The target is the KEOPS complex Pcc1-like subunit from an unclassified Methanoregula.

Target sequence: MQIEGTISTTHERAGCVADALRPDNLSSMETRAEGDRVITTISGRQVRSVIATVDDYLMNLAIAEDACSVSPHTAGAGRTRPAGKQEPR

Starting nanobody, numbered sequentially along the chain: EVQLVESGGGLVQAGGSLGLSCSASGLTSSSYSMGWYRQAPGKQREFVARIFSIDFLLYADTVKGRFTISRDNAKNTVYLQMNSLKPEDTAVYYCSSEESGDDEYWGQGTLVTVSS

Predicted structure:
Amino acid sequence: MQIEGTISTTHERAGCVADALRPDNLSSMETRAEGDRVITTISGRQVRSVIATVDDYLMNLAIAEDACSVSPHTAGAGRTRPAGKQEPR
Amino acid sequence: EVQLVESGGGLVQAGGSLGLSCSASGLTSSSYSMGWYRQAPGKQREFVARIFSIDFLLYADTVKGRFTISRDNAKNTVYLQMNSLKPEDTAVYYCSSEESGDDEYWGQGTLVTVSS
Repeated sequence: MQIEGTISTTHERAGCVADALRPDNLSSMETRAEGDRVITTISGRQVRSVIATVDDYLMNLAIAEDACSVSPHTAGAGRTRPAGKQEPR
Repeated sequence: EVQLVESGGGLVQAGGSLGLSCSASGLTSSSYSMGWYRQAPGKQREFVARIFSIDFLLYADTVKGRFTISRDNAKNTVYLQMNSLKPEDTAVYYCSSEESGDDEYWGQGTLVTVSS
């Protein structure tokens, strides 16, 4: 049995978010940006696997939104947490 | 503690409709999914439908087009509208809830009987 679903979310920087998500995508997932939306198709053969995949995707989505609000060049260097800021005095 | 309470089960003729509801209390996170499974006599429990905290819905192939899952977040309640019912839909219907992580919660079940 094959289970498929599509998640559509709205973002100001949908292209950035979609690009940030793709490195973490499993082979069961395809992510694209269309306008201000990020669209991800998720598939699987077992409901529990699909649920776990959606849970992981939502966590990665939050991280991708944070990443798309900061410069990659200076963000995250020397930090102990991925979302934190490190400021010199 | 999490508690799930199903209601709406009963006897209905084939071709008829029935609405189920499941009220949840004690959930500690707004990031959760709720859904329905069913178990017919002599069969394994099978998936029916699930709705996530975002607008993402899953249905078993056997119920697509006939069943609709929805939720009211203000009431922590999920609904299953069942239309075009068939005798093979006869089962005990269980509500299930999962928060991010491993914990899954189950109701006691509500019997739906579809007669021809």

All structures and outcomes here are computed predictions, and no binding has been measured.

## Design 1: L58→M and Y59→I

In the nanobody's CDR2, L58 rests against target V50, while Y59 has no stable contact. The replacements are predicted to improve binding, so this design becomes the reference, the best so far and the basis for further changes. M58 reaches target I3, V47, V50 and I51, whereas I59 only grazes target M1. Flexible methionine may fit this hydrophobic patch more fully.

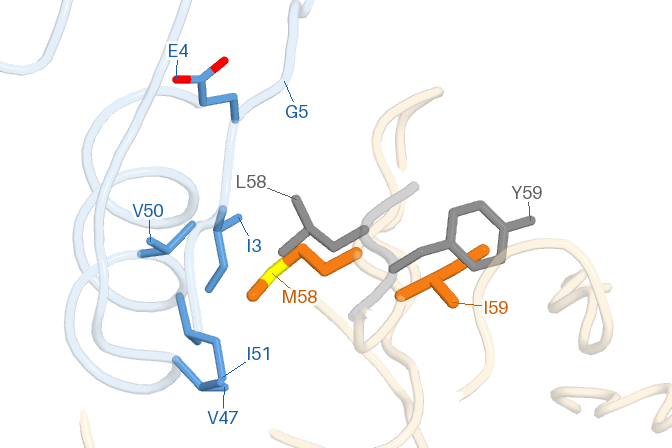
L58→M and Y59→I near target I3, V47, V50 and I51, with old side chains gray, new ones orange and target residues blue. Here and below, any dashes link polar atoms that lie close in one sampled model; a bond that most other predictions lack is treated as absent in the text.

## Design 2: F56→T and E98→K

F56 in CDR2 touches target G5, I7 and V54. E98 in CDR3 meets target I51, near the similarly charged target D55. Computed binding goes down. With no reliable pose, lost aromatic packing is only a possible explanation.

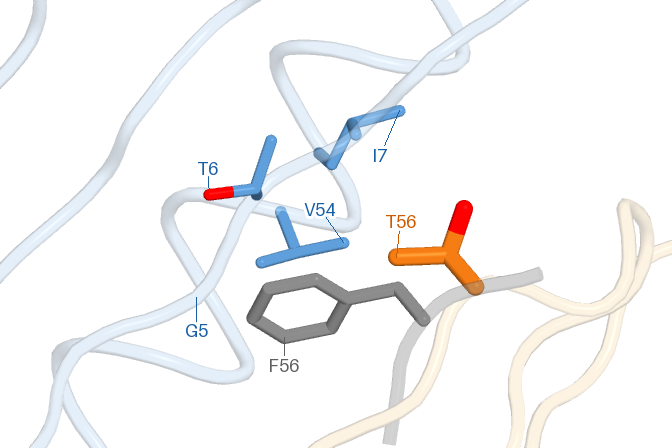
F56→T beside target G5, T6, I7 and V54.

## Design 3: F52→M and I54→L

Within CDR2, F52 contacts target I51, V54 and L58, and I54 contacts target I7 and L58. This design scores far above the reference and takes its place. M52 keeps target I51 and V54, while L54 makes only glancing contacts. The nanobody shifts, bringing F47 onto target I3 and F56 onto target I42 and Y57. The gain may come from this reseating.

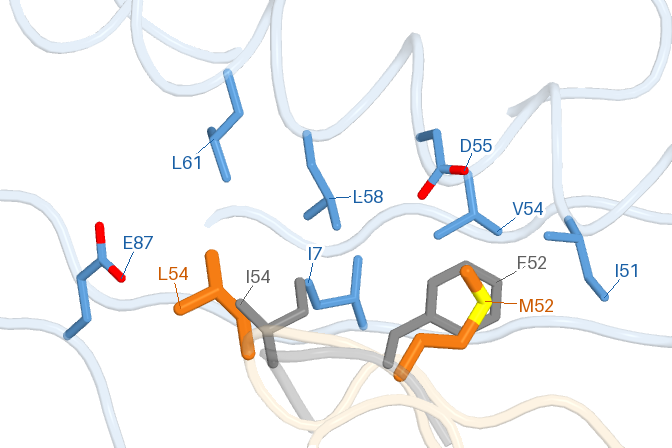
F52→M and I54→L among target I7, I51, V54, L58 and L61.

## Design 4: M52→F and M58→I

M52 lies against target I51 and V54, and M58 against target I3, V50 and I51. Computed binding drops sharply. F52 keeps the same partners, but I58 loses target I51. Hydrogen bonds to target Q2 and T6 also disappear, suggesting that the stiffer side chains disturb alignment with the target's strand.

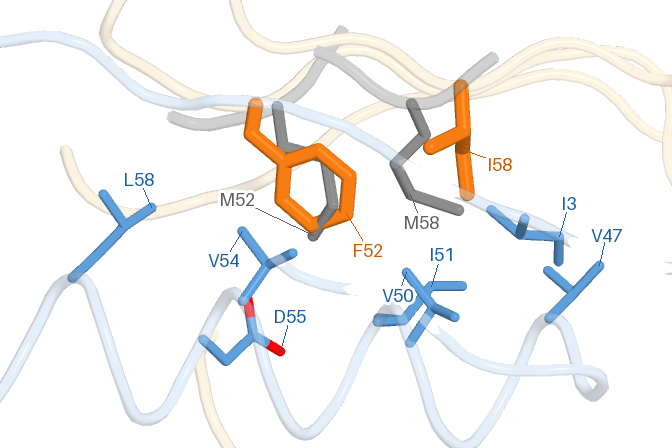
M52→F and M58→I with target I3, V50, I51 and V54.

## Design 5: S53→M and F56→I

S53 in CDR2 skims target I7 and L58, while F56 spans target G5, T6, I7, I42, V54 and Y57. Predicted binding is about the same, and the reference stays. M53 finds no lasting partner, and I56 touches target I7, V54 and L58. An aromatic ring at 56 seems dispensable in this pairing.

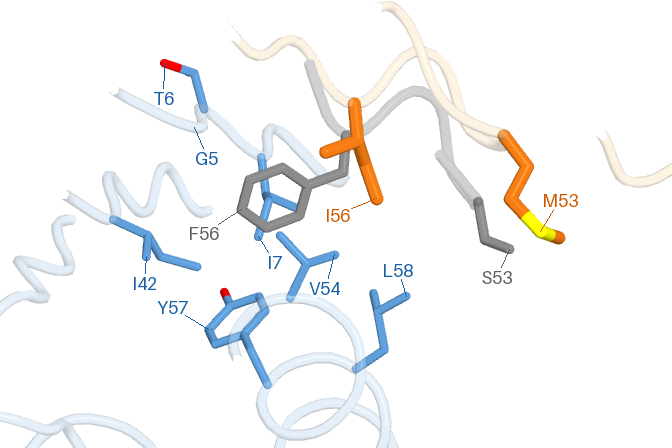
S53→M and F56→I near target I7, I42, V54, Y57 and L58.

## Design 6: L57→I and I59→K

CDR2 residues L57 and I59 form backbone hydrogen bonds with target T6 and E4, respectively. The replacements are predicted to impair binding severely. K59 keeps its bond, but I57 does not, and binder D61 loses a bond to target Q2. Weaker strand pairing is a plausible cause.

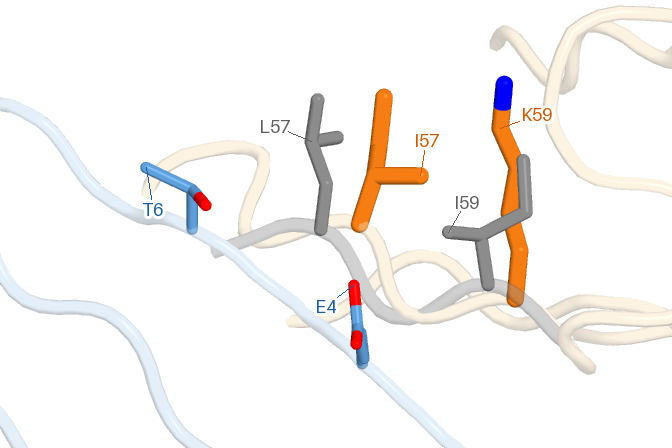
L57→I and I59→K opposite target E4 and T6.

## Design 7: M52→F and D55→G

M52 sits on target I51 and V54, and D55 in CDR2 brushes target T6. The result scores far below the reference. F52 adds target L58 and G55 grazes target I7, but binder K64 stops packing against target E4 and binder E98 approaches target D55. Charge repulsion or a looser loop could outweigh the added contact.

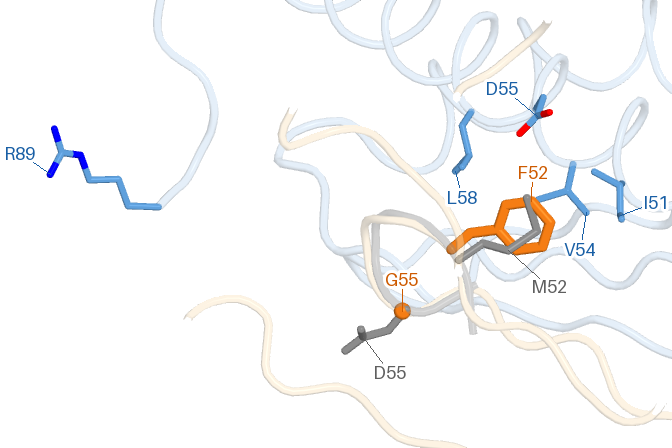
M52→F and D55→G near target I51, V54, D55 and L58.

## Design 8: R50→K and D55→N

R50 in CDR2 leans on target I51, while D55 lightly touches target T6. Computed binding hardly moves, and neither replacement is kept. In a shifted pose, K50 skims target V47 and N55 forms a backbone hydrogen bond with target S8. Reduced packing by binder M52 and F56 may offset that bond.

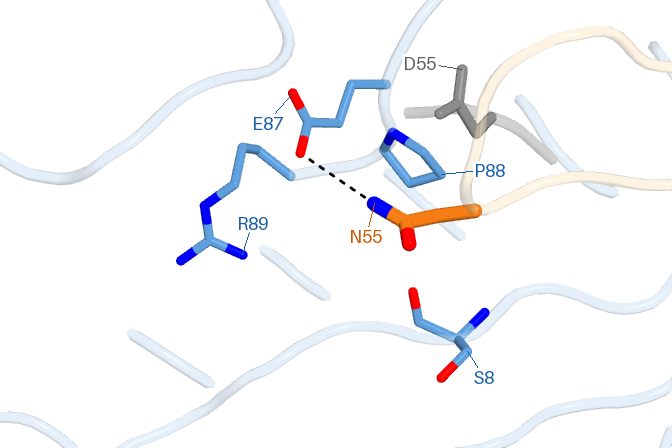
D55→N with target S8, E87, P88 and R89.

## Design 9: F56→L and L57→E

F56 covers the patch around target I7 and V54, and L57 pairs with the backbone of target T6. This design scores below the reference. E57 preserves the bond, while L56 retains only target I7 and V54. Since isoleucine at 56 is tolerated in design 5, leucine's shape or the new charge may matter more than the missing ring.

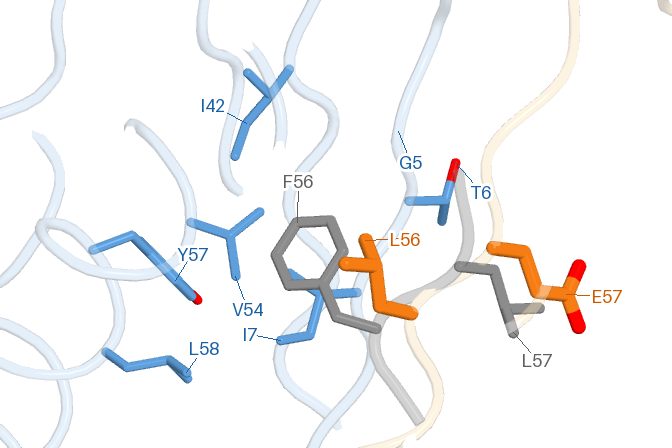
F56→L and L57→E beside target T6, I7, I42, V54 and Y57.

## Design 10: R50→S and M52→S

Both old side chains touch target I51, and M52 also reaches target V54. Computed binding falls steeply. Neither serine holds a contact, and binder F56 loses target I42 and Y57. Serine is probably too short and polar to cover this hydrophobic helix face.

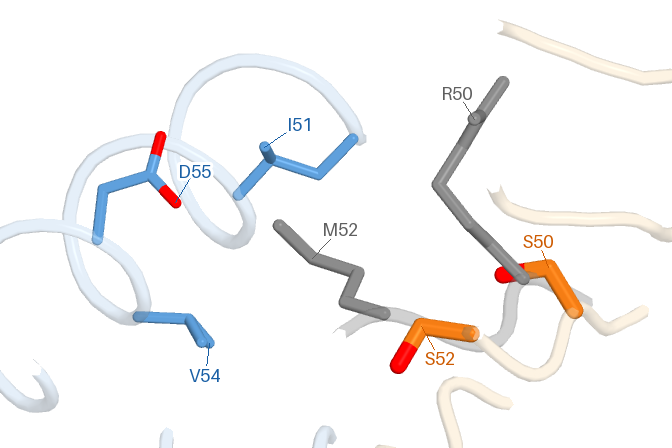
R50→S and M52→S facing target I51, V54 and D55.

## Design 11: L54→I and I59→Y

L54 lies loosely by target I7, T9, L58 and L61, and I59 bonds to the backbone of target E4. Restoring the starting residues is predicted to impair binding. Yet I54 settles against target I7 and L58, and Y59 keeps the bond. The cost may lie elsewhere, as binder R50 loses target I51 and binder F56 trades target Y57 for V50.

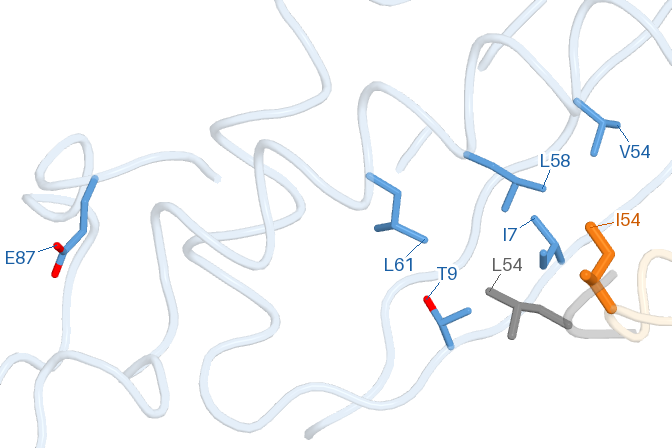
L54→I among target I7, T9, L58 and L61.

## Design 12: F56→W and E98→Y

F56 bridges the target's strand and helix around I7 and V54, while E98 now only grazes target I51. The pair scores far below the reference. No dependable pose emerges, so contacts cannot explain the loss, although tryptophan could be too bulky here.

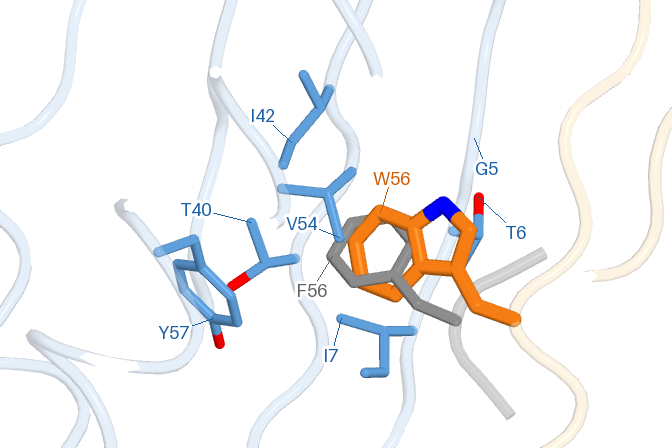
F56→W near target I7, T40, I42, V54 and Y57.

## Design 13: M52→R and E98→K

M52 covers target I51 and V54, with E98 just reaching target I51. Computed binding goes down heavily, and the pose is uncertain. Placing charged arginine against hydrophobic residues is probably costly, but E98→K also appears in design 2 and may contribute.

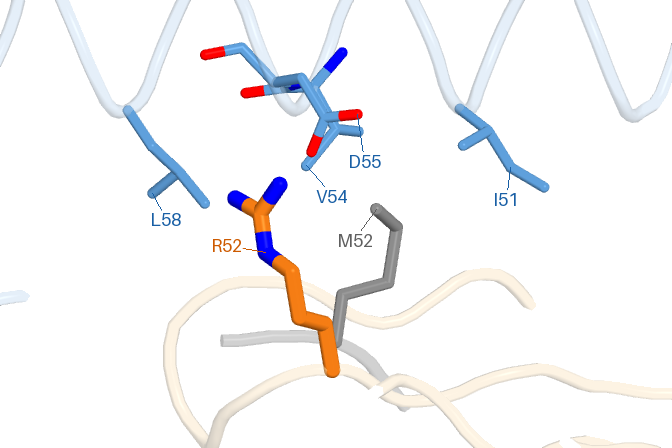
M52→R laid onto the reference's pose, beside target I51, V54, D55 and L58.

## Design 14: L54→S and I59→W

L54 makes light contacts around target L58, and I59 pairs with target E4. The design scores about level with the reference, which is retained. S54 touches target L58, while W59 keeps the backbone bond and lies along target E4, G5 and T6. Both positions seem tolerant, though opposing effects could cancel.

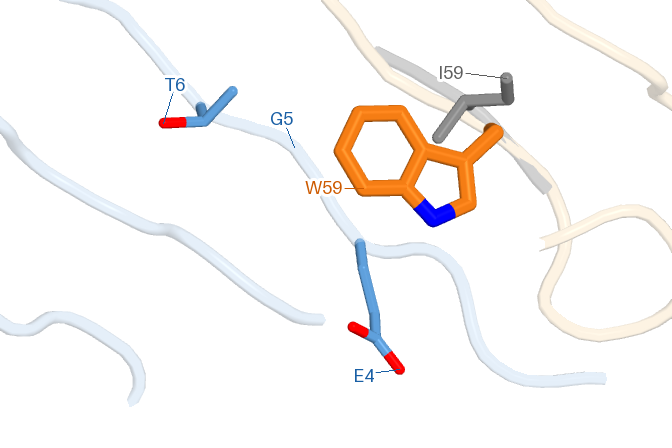
I59→W alongside target E4, G5 and T6.

## Design 15: M52→F and I59→Y

M52 meets target I51 and V54, and I59 hydrogen-bonds to target E4. The combination is predicted to impair binding greatly. F52 adds target L58, but the backbone bonds from Y59 to target E4 and from L57 to target T6 are lost. Every return to F52 fares much worse, suggesting that its rigid ring seats the nanobody poorly, though it is never tested alone.

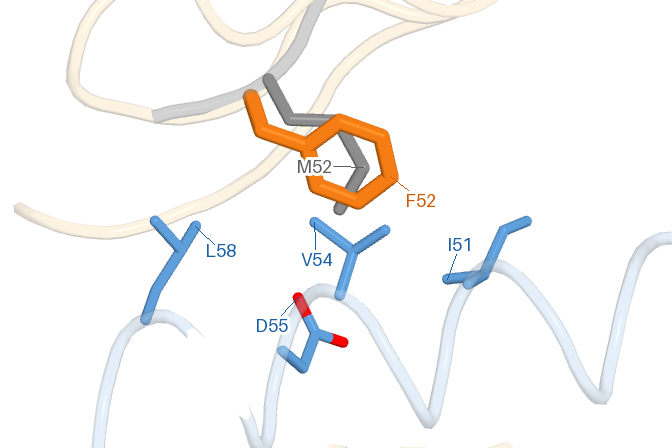
M52→F against target I51, V54, D55 and L58.

## Design 16: D55→W and L57→T

D55 has only slight contact with target T6, whose backbone bonds to binder L57. Computed binding goes up, making this the new reference. T57 preserves that bond. W55 adds a backbone bond to target S8 and rests against target I7 and L58, plausibly extending the strand pairing while burying more hydrophobic surface.

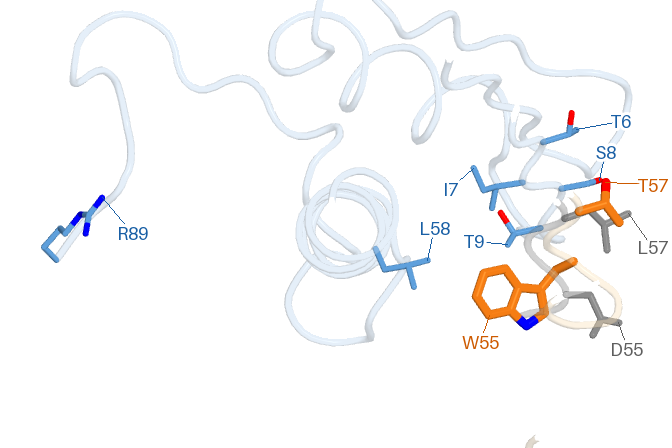
D55→W and L57→T with target T6, I7, S8 and L58.

## What this target wants

Design 16 is the best overall and scores far above the starting nanobody, with a confidently predicted interface. It carries F52→M, I54→L, D55→W, L57→T, L58→M and Y59→I.

Final sequence: EVQLVESGGGLVQAGGSLGLSCSASGLTSSSYSMGWYRQAPGKQREFVARIMSLWFTMIADTVKGRFTISRDNAKNTVYLQMNSLKPEDTAVYYCSSEESGDDEYWGQGTLVTVSS

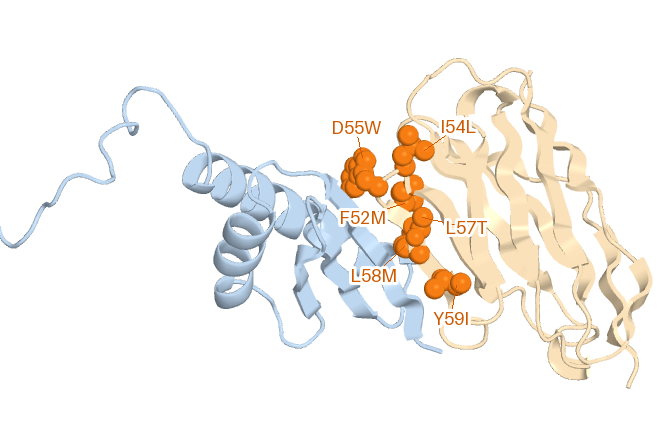
The final complex, with the target pale blue, the nanobody pale orange and side chains that differ from the start as orange spheres.

The predictions favor a CDR2 that pairs with the target's first strand. Binder positions 55, 57 and 59 bond through their backbones to target S8, T6 and E4. In the framework, D61 continues the pairing to target Q2, and K64 forms a salt bridge with target E4. Several side chains support these backbone bonds, but keeping the bonds does not guarantee a good outcome.

Beside the strand, the predictions favor hydrophobic side chains. Flexible methionines at binder 52 and 58 cover the target helix around I51, aromatics at binder 55 and 56 cover target I7, V54 and L58, and framework F47 meets target I3 and V47. Because replacements come in pairs, each residue's share remains an inference.

The predictions argue against phenylalanine at binder 52, small polar or charged residues in place of that methionine, and changes that loosen the strand pairing. They also disfavor the tested combinations with lysine or tyrosine at binder 98, including those with threonine or tryptophan at 56.